# Substitutions in a minibinder against Ypar31

A tryptophan on a strand of the Ypar31 protein marked the site where a 70-residue minibinder docked, pairing its own third strand with the target's, backbone to backbone. Structures and binding effects alike were computed by a model, not measured.

Target sequence, possibly a single domain: MNVISAILLNEHPVKGCIQDGNGNTKPFPIFAIDGLPLNIWISKNTSFKDANSSVPAQGWLYDFENSVPLSNAWKLLKPETSEYGAVSTVIPILICSDDLDLVCNVIMIEQMVTESEVQWIRFGVAWNNMHDLVTSVVWEKPFTSPVLTFKLSNFEEAYNNLKNLDEVWSGAI

Starting binder, the first running best: GEKYAYSITILDDDGRLYYNMLYNLEDDDHTITFQVFVPVDPGDNDETVLEIFEKYKKQFLKFIEEIKNQ

Structure prediction before any mutation:
Amino acid sequence: MNVISAILLNEHPVKGCIQDGNGNTKPFPIFAIDGLPLNIWISKNTSFKDANSSVPAQGWLYDFENSVPLSNAWKLLKPETSEYGAVSTVIPILICSDDLDLVCNVIMIEQMVTESEVQWIRFGVAWNNMHDLVTSVVWEKPFTSPVLTFKLSNFEEAYNNLKNLDEVWSGAI
Amino acid sequence: GEKYAYSITILDDDGRLYYNMLYNLEDDDHTITFQVFVPVDPGDNDETVLEIFEKYKKQFLKFIEEIKNQ
Repeated sequence: MNVISAILLNEHPVKGCIQDGNGNTKPFPIFAIDGLPLNIWISKNTSFKDANSSVPAQGWLYDFENSVPLSNAWKLLKPETSEYGAVSTVIPILICSDDLDLVCNVIMIEQMVTESEVQWIRFGVAWNNMHDLVTSVVWEKPFTSPVLTFKLSNFEEAYNNLKNLDEVWSGAI
Repeated sequence: GEKYAYSITILDDDGRLYYNMLYNLEDDDHTITFQVFVPVDPGDNDETVLEIFEKYKKQFLKFIEEIKNQ
């Protein structure tokens, strides 16, 4: 069983638009997996080694008005079940922080939600994802990362805490 | 061979509803999920939603074939 939390990441390699006017990087809210910031966790545990330079797709940094999956990244991440059992969704989770270039790599997850658990089953990159209603994901092959499994209550708390951090952070800017 | 499964999730985006439909493609070199957000109006039936999904799926599969042949 994994633990997910929301943290403010103070020391990070992320550059680009996350810097202040003096060139110092600004802290930003992000998930942590078993105590590791998500961007670092993905960089260490998947083939996506450049992930350590990415920021959450859920957040204040970008306006993705021309992409339904990206503009709905918060709604997609929210753990919901159907009346017929487990629900699987494909969710943008990280995006590179460069100059709002819409050709940035978007890291995607497959999230499965049951009545008691949230699983992140696999990691991939969005492919040709800038169409308004469509995205596609090329999953990591061969599969190198573990399946992450969180208690639903732990995930809900982290999700809400991340939203709260994001709202406070956006308001302070 | 081509393998697929789909699931349906409804997104509510400021009073707009979407079916979130997935199609999985796996071959020796690739594992890909194609995801489509199909907008739903009150009164749309399942057949109309499936026609929209099939339209985008055909476009996606054609695009994939073009990539594989390069």

## Step 1: Thr33→Tyr

Binder Thr33, in the third strand, paired with the backbone of target Val137 and both touched and hydrogen-bonded to that tryptophan, Trp139. Swapped into the running best, tyrosine severely impaired predicted binding and was dropped. The variant could not be placed reliably, suggesting that the ring did not fit between the partners.

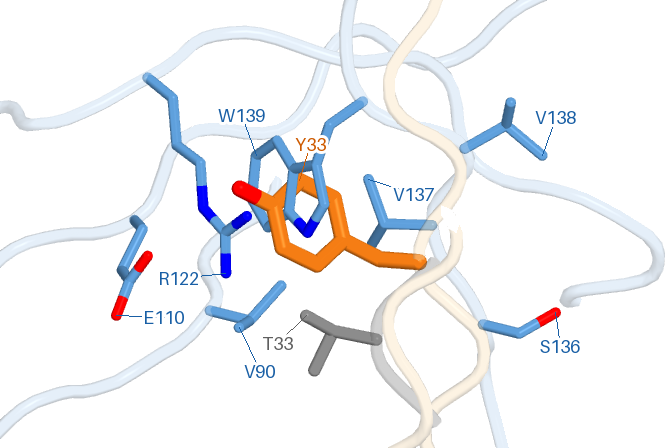
Thr33→Tyr laid onto the earlier pose, with the old side chain gray, the new one orange and target residues, including Val137 and Trp139, blue. Here and below, any dashes link polar atoms that lie close in one sampled model; only those that persist from model to model count as bonds in the text.

## Step 2: Thr9→Arg

Thr9, in the binder's first strand, only grazed target Val87. Against the running best, arginine was predicted to make a better binder, and it was kept. It formed a salt bridge with target Glu80 and a hydrogen bond to target Thr89, probably reaching partners too distant for threonine.

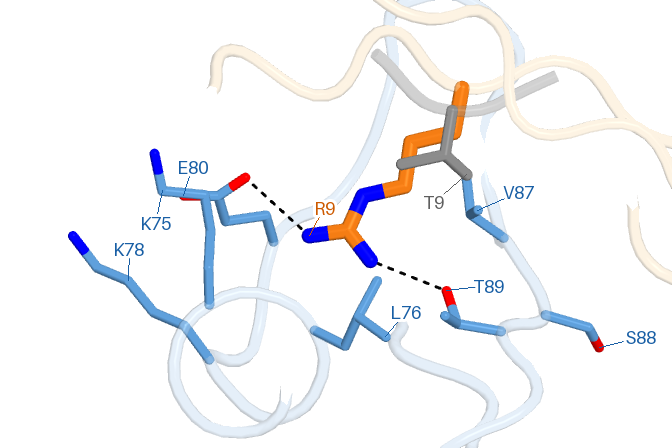
Thr9→Arg beside target Glu80, Val87 and Thr89.

## Step 3: Phe37→Tyr

Binder Phe37, in the third strand, lay against target Val68, Pro69 and Leu76 and paired with the backbone of target Leu133. Per the model, binding with tyrosine moved downward, so the running best stood. The ring lost target Val68, and its hydroxyl may have suited this nonpolar patch poorly.

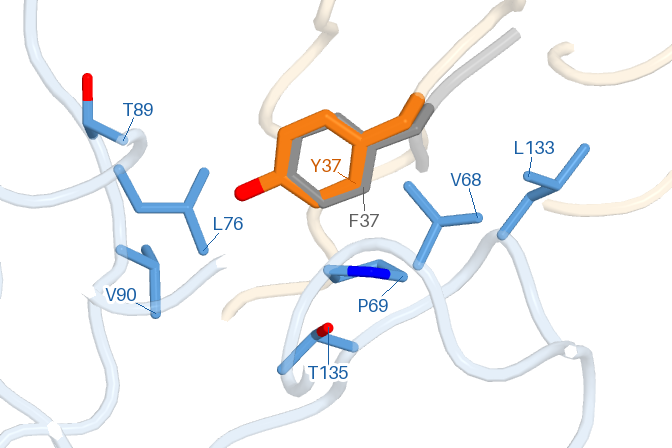
Phe37→Tyr with target Val68, Pro69, Leu76 and Leu133.

## Step 4: Thr31→Ser/Ile32→Ala/Phe37→Leu

Along the binder's third strand, Thr31 paired with and leaned on target Trp139, Ile32 touched target Trp127, and Phe37 covered the nonpolar patch. Given all three substitutions, the binder was expected to bind better, and it became the running best.

Binder Ser31 added a hydrogen bond to target Arg122, binder Ala32 gave up target Trp127, and binder Leu37 met target Asn72 and Leu76. Smaller side chains may have let the strand settle, though no single substitution could be credited.

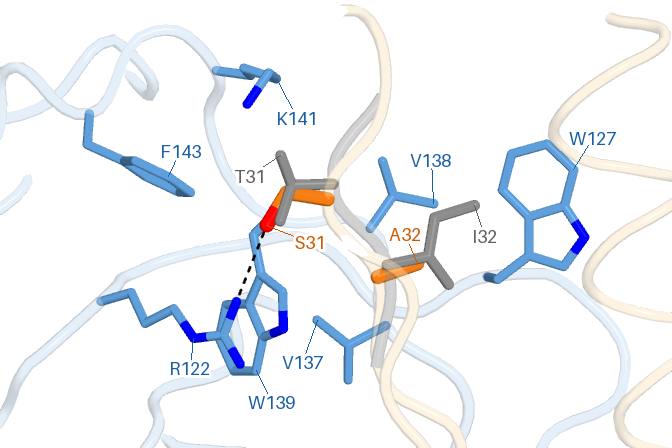
Thr31→Ser/Ile32→Ala near target Arg122, Trp127 and Trp139.

## Step 5: Ile67→Trp

Ile67, in the binder's helix, rested on target Val138. Relative to the running best, predicted binding deteriorated, and isoleucine stayed. Tryptophan reached target Trp127 as well, but binder Phe63 left target Ser136 and binder Gln70 left target Trp127. The large ring perhaps displaced its neighbours.

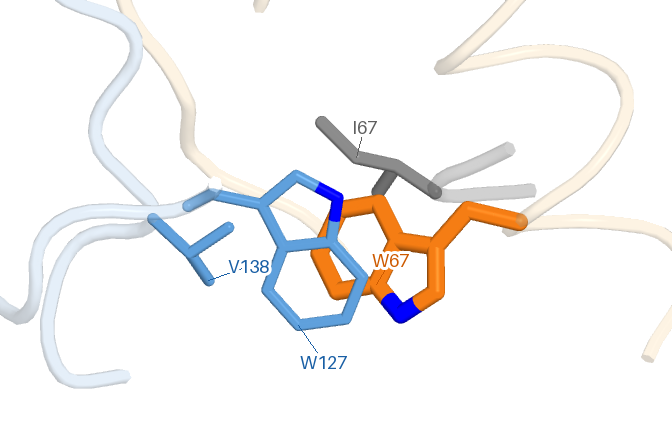
Ile67→Trp beside target Trp127 and Val138.

## Step 6: Leu11→Glu/Leu37→Glu/Tyr56→Glu

The binder's first-strand Leu11 brushed target Glu80, its Leu37 touched target Asn72 and Leu76, and its helical Tyr56 met target Val134. Placed in the running best, the glutamates greatly impaired modelled binding and were discarded.

Binder Glu37 gained a salt bridge to target Lys75, while binder Glu56 held no lasting contact. Charge beside nonpolar surfaces, or repulsion from target Glu80, plausibly outweighed the bridge, but the effects were not separated.

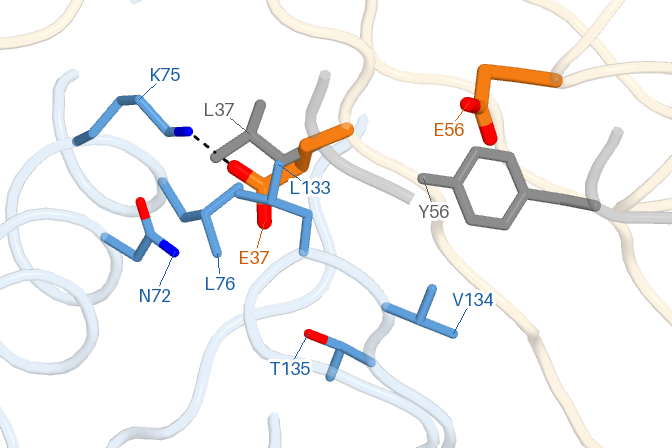
Leu37→Glu/Tyr56→Glu with target Lys75, Leu76 and Val134.

## Step 7: Ser31→Tyr

Binder Ser31 hydrogen-bonded to target Arg122 and paired with target Trp139. Tyrosine was predicted to leave a far poorer binder than the running best and was rejected. It kept those bonds and spread over target Glu140, Lys141 and Pro142, but binder Glu26 and Asp27 lost their hold on that lysine. The ring probably crowded out the adjacent binder loop.

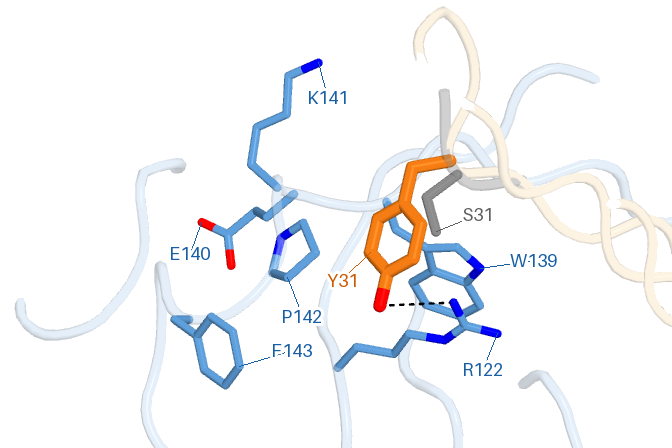
Ser31→Tyr among target Arg122, Trp139, Lys141 and Pro142.

## Step 8: Ala32→Trp

Binder Ala32 skimmed target Val137, Val138 and Trp139. With tryptophan, computed binding moved below the running best, so alanine remained. The ring settled on target Val138, yet binder Phe63 and Gln70 lost the same contacts as in step 5, again suggesting that bulk disturbed the helix.

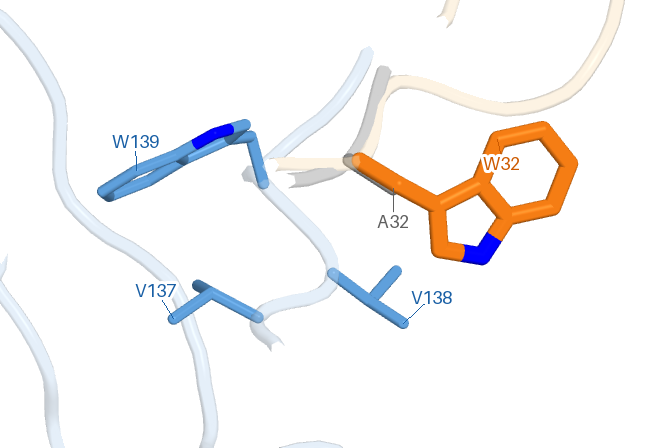
Ala32→Trp beside target Val137, Val138 and Trp139.

## Step 9: Leu11→Glu/Phe34→Tyr/Gln35→Tyr

Binder Leu11 lay near target Glu80 and binder Phe34 on target Val134, while binder Gln35 hydrogen-bonded to the backbones of target Val90 and Thr135. With these substitutions, the binder was expected to bind far worse than the running best, and none was kept.

The pose shifted. Binder Tyr35 touched target Val90, Thr135 and Val137 but lacked the bond to the first, and binder Leu37 came unpaired from target Leu133. Bulk at position 35 was a plausible cause, though it was not tested alone.

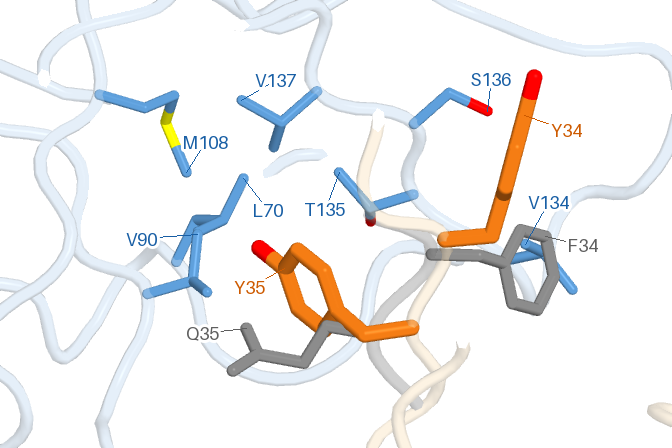
Phe34→Tyr/Gln35→Tyr with target Val90, Val134 and Thr135.

## Step 10: Thr33→Tyr

Binder Thr33 now touched target Val90 and hydrogen-bonded to target Arg122, alongside its earlier contacts. Relative to the running best, predicted binding with tyrosine deteriorated sharply, and threonine stayed. Again no dependable pose emerged, so the smaller neighbours had apparently made no room for the ring.

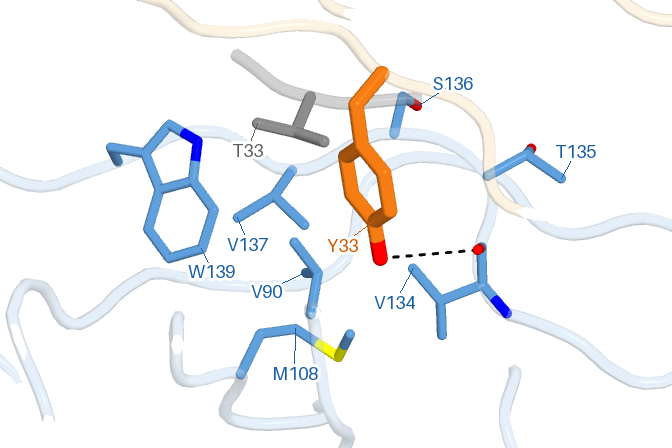
Thr33→Tyr near target Val90, Val137 and Trp139.

## Step 11: Asp12→Gln

Asp12, in a binder loop, had no persistent target contact at this stage. Swapped into the running best, glutamine boosted predicted binding and was carried forward. It merely brushed target Glu80, while binder Phe63 gained target Val138. Removing a negative charge near the glutamate may have helped, but the contacts gave no clear explanation.

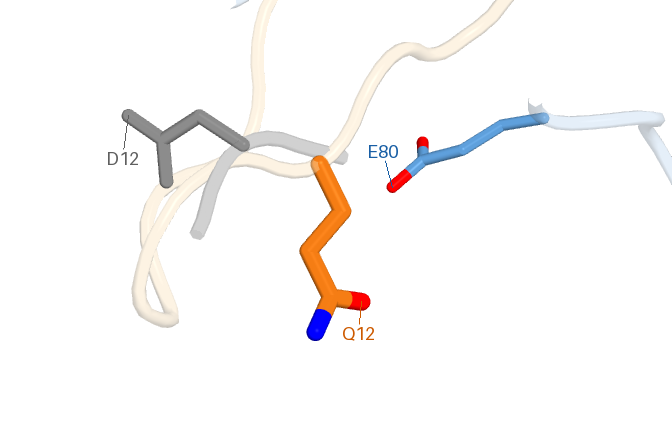
Asp12→Gln near target Glu80, with the old binder laid onto the new pose.

## Step 12: His30→Tyr

His30, in the loop before the binder's third strand, lightly touched target Lys141. Against the running best, tyrosine was predicted to give a much poorer binder and was dropped. Its own contact was equally faint and did not explain the fall. The harm may have been indirect, since binder Asn24 lost target Arg122 and binder Phe63 lost target Ser136 and Val138.

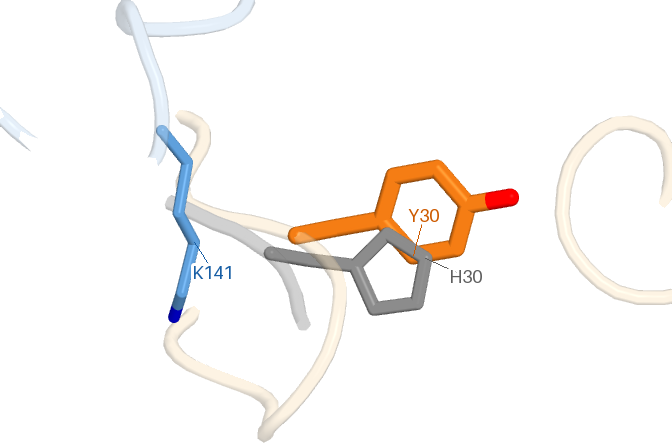
His30→Tyr beside target Lys141.

## Step 13: Asp29→Ala

Asp29, in the same binder loop, also grazed target Lys141. Per the model, binding with alanine moved neither up nor down appreciably, and the running best stood. Alanine made the same glancing contact, suggesting that the charge had contributed little.

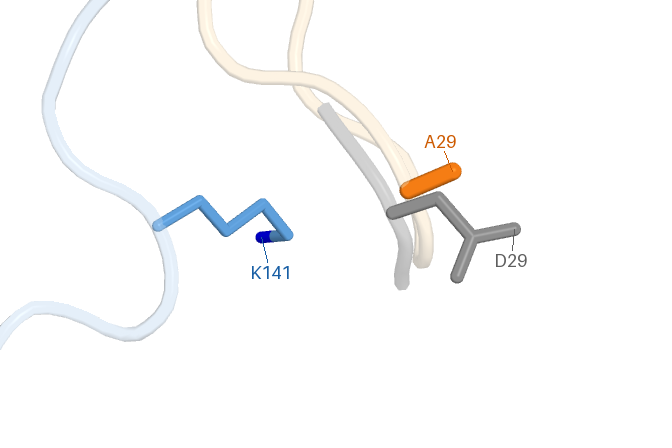
Asp29→Ala beside target Lys141.

## Step 14: Leu25→Tyr/Ser31→Ala

Leu25, in the binder's second strand, had no stable target partner, while binder Ser31 engaged target Arg122 and Trp139. Given both substitutions, the binder was expected to bind better, and it became the running best.

Binder Tyr25 stayed clear of the target, and binder Ala31 kept target Trp139 without the bond to the arginine, which thus seemed dispensable. Farther off, binder Leu11 gained target Lys75 and Leu76. The local contacts did not explain the improvement, and neither substitution was isolated.

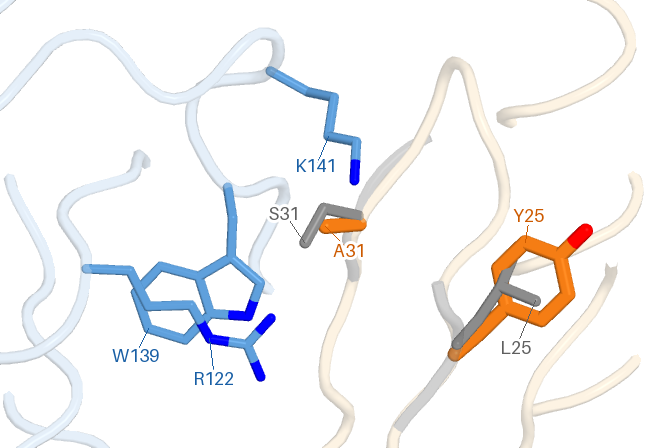
Leu25→Tyr/Ser31→Ala with target Arg122, Trp139 and Lys141.

## Step 15: Gly15→Lys/Asn24→Gly

The binder's loop residue Gly15 skimmed target Lys75, and its second-strand Asn24 hydrogen-bonded to target Arg122. Relative to the running best, predicted binding persisted about unchanged, and the pair was not adopted. Neither new residue held a target contact, so the lost bond was probably minor, unless the two effects cancelled.

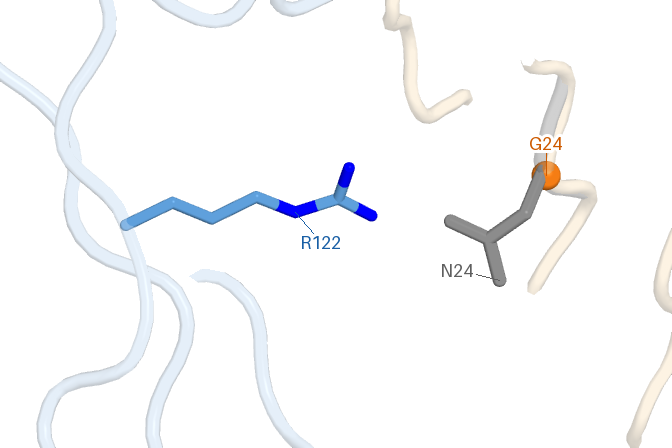
Asn24→Gly near target Arg122.

## Step 16: Gln35→Asn

Binder Gln35 lay against target Val90 and hydrogen-bonded to its backbone. Introduced into the running best, asparagine impaired modelled binding and was discarded. It retained the packing and the pairing with target Thr135 but lost the side-chain bond, probably because its amide, one carbon shorter, could not reach.

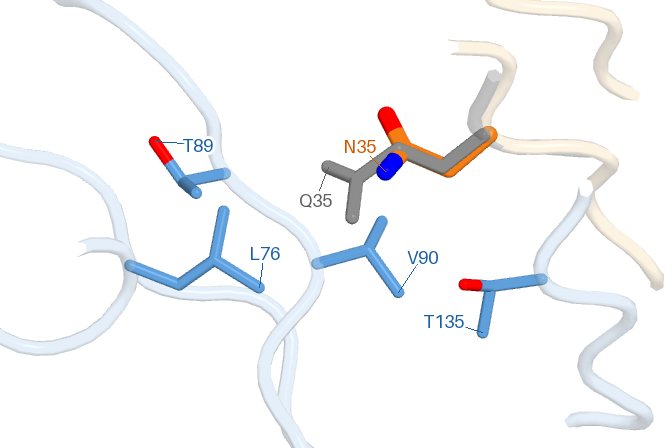
Gln35→Asn with target Val90 and Thr135.

## Step 17: Phe34→Gln

Binder Phe34, midway along the third strand, covered target Val134 and Ser136. Against the running best, glutamine was predicted to leave the binder essentially unchanged, and phenylalanine stayed. Glutamine still touched target Val134, and contacts elsewhere were both gained and lost. An aromatic ring appeared unnecessary here.

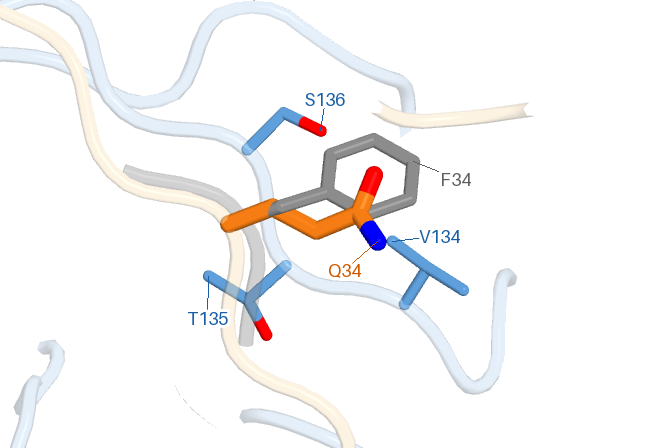
Phe34→Gln beside target Val134, Thr135 and Ser136.

## Step 18: Asp27→Glu/Thr33→Lys/Val36→Tyr

The backbone of binder loop residue Asp27 bonded to target Lys141, binder Thr33 engaged target Arg122, Val137 and Trp139, and binder Val36 rested on target Leu133 and Val134. Per the model, binding moved far below the running best, and the set was rejected. No trustworthy pose was found. A long, positive lysine beside target Arg122 was a likely problem, though the other substitutions may have contributed.

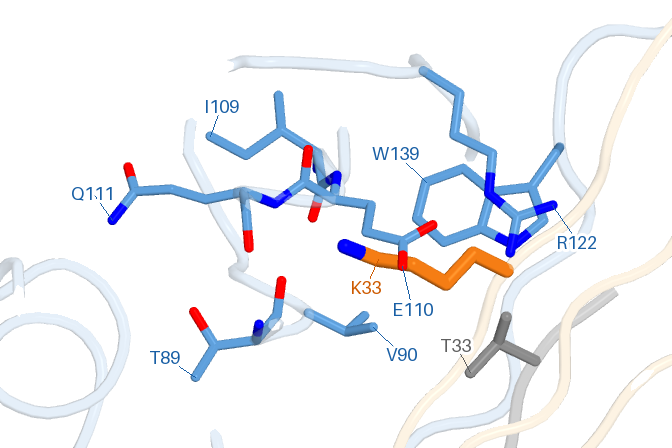
Thr33→Lys laid onto the earlier pose, near target Val90, Arg122 and Trp139.

## The resulting design

The best design overall came from step 14 and was predicted to bind far better than the start. It carried Thr9→Arg/Asp12→Gln/Leu25→Tyr/Thr31→Ala/Ile32→Ala/Phe37→Leu.

Final sequence: GEKYAYSIRILQDDGRLYYNMLYNYEDDDHAATFQVLVPVDPGDNDETVLEIFEKYKKQFLKFIEEIKNQ

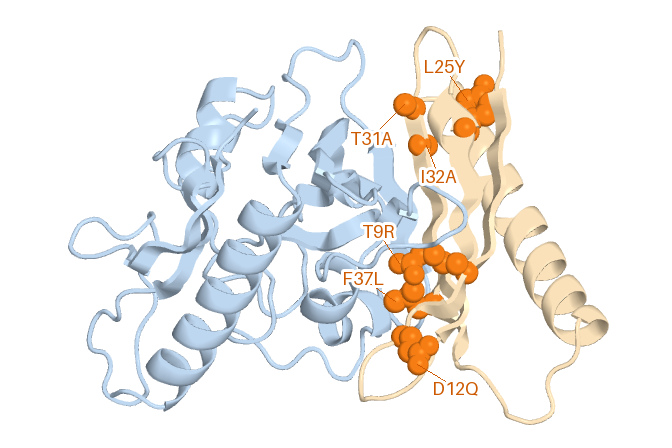
The whole final complex, with the target pale blue, the binder pale orange and side chains that differ from the start as orange spheres.

## What the target wanted

The predictions favored a binder strand whose positions 31, 33, 35 and 37 paired with the backbones of target Trp139, Val137, Thr135 and Leu133. On the binder, they favored a small residue at 31, a compact hydrogen-bonding threonine at 33, a glutamine long enough to reach the backbone of target Val90 at 35, and a nonpolar side chain at 37. Glutamine was preferred over aspartate at 12, and arginine over threonine at 9, although in the final complex that arginine lay on target Val87 without its earlier salt bridge. Binder positions 29 and 34 tolerated the replacements tried.

The predictions disfavored tyrosine at binder positions 30, 31, 33 and 37, and tryptophan at 32 and 67, where the helix already covered the surface around target Trp127 and Val138. Sets of substitutions that put charges on the pairing strand also fared poorly. Extra contacts from a large side chain did not improve predicted binding when they came at the cost of neighbouring ones.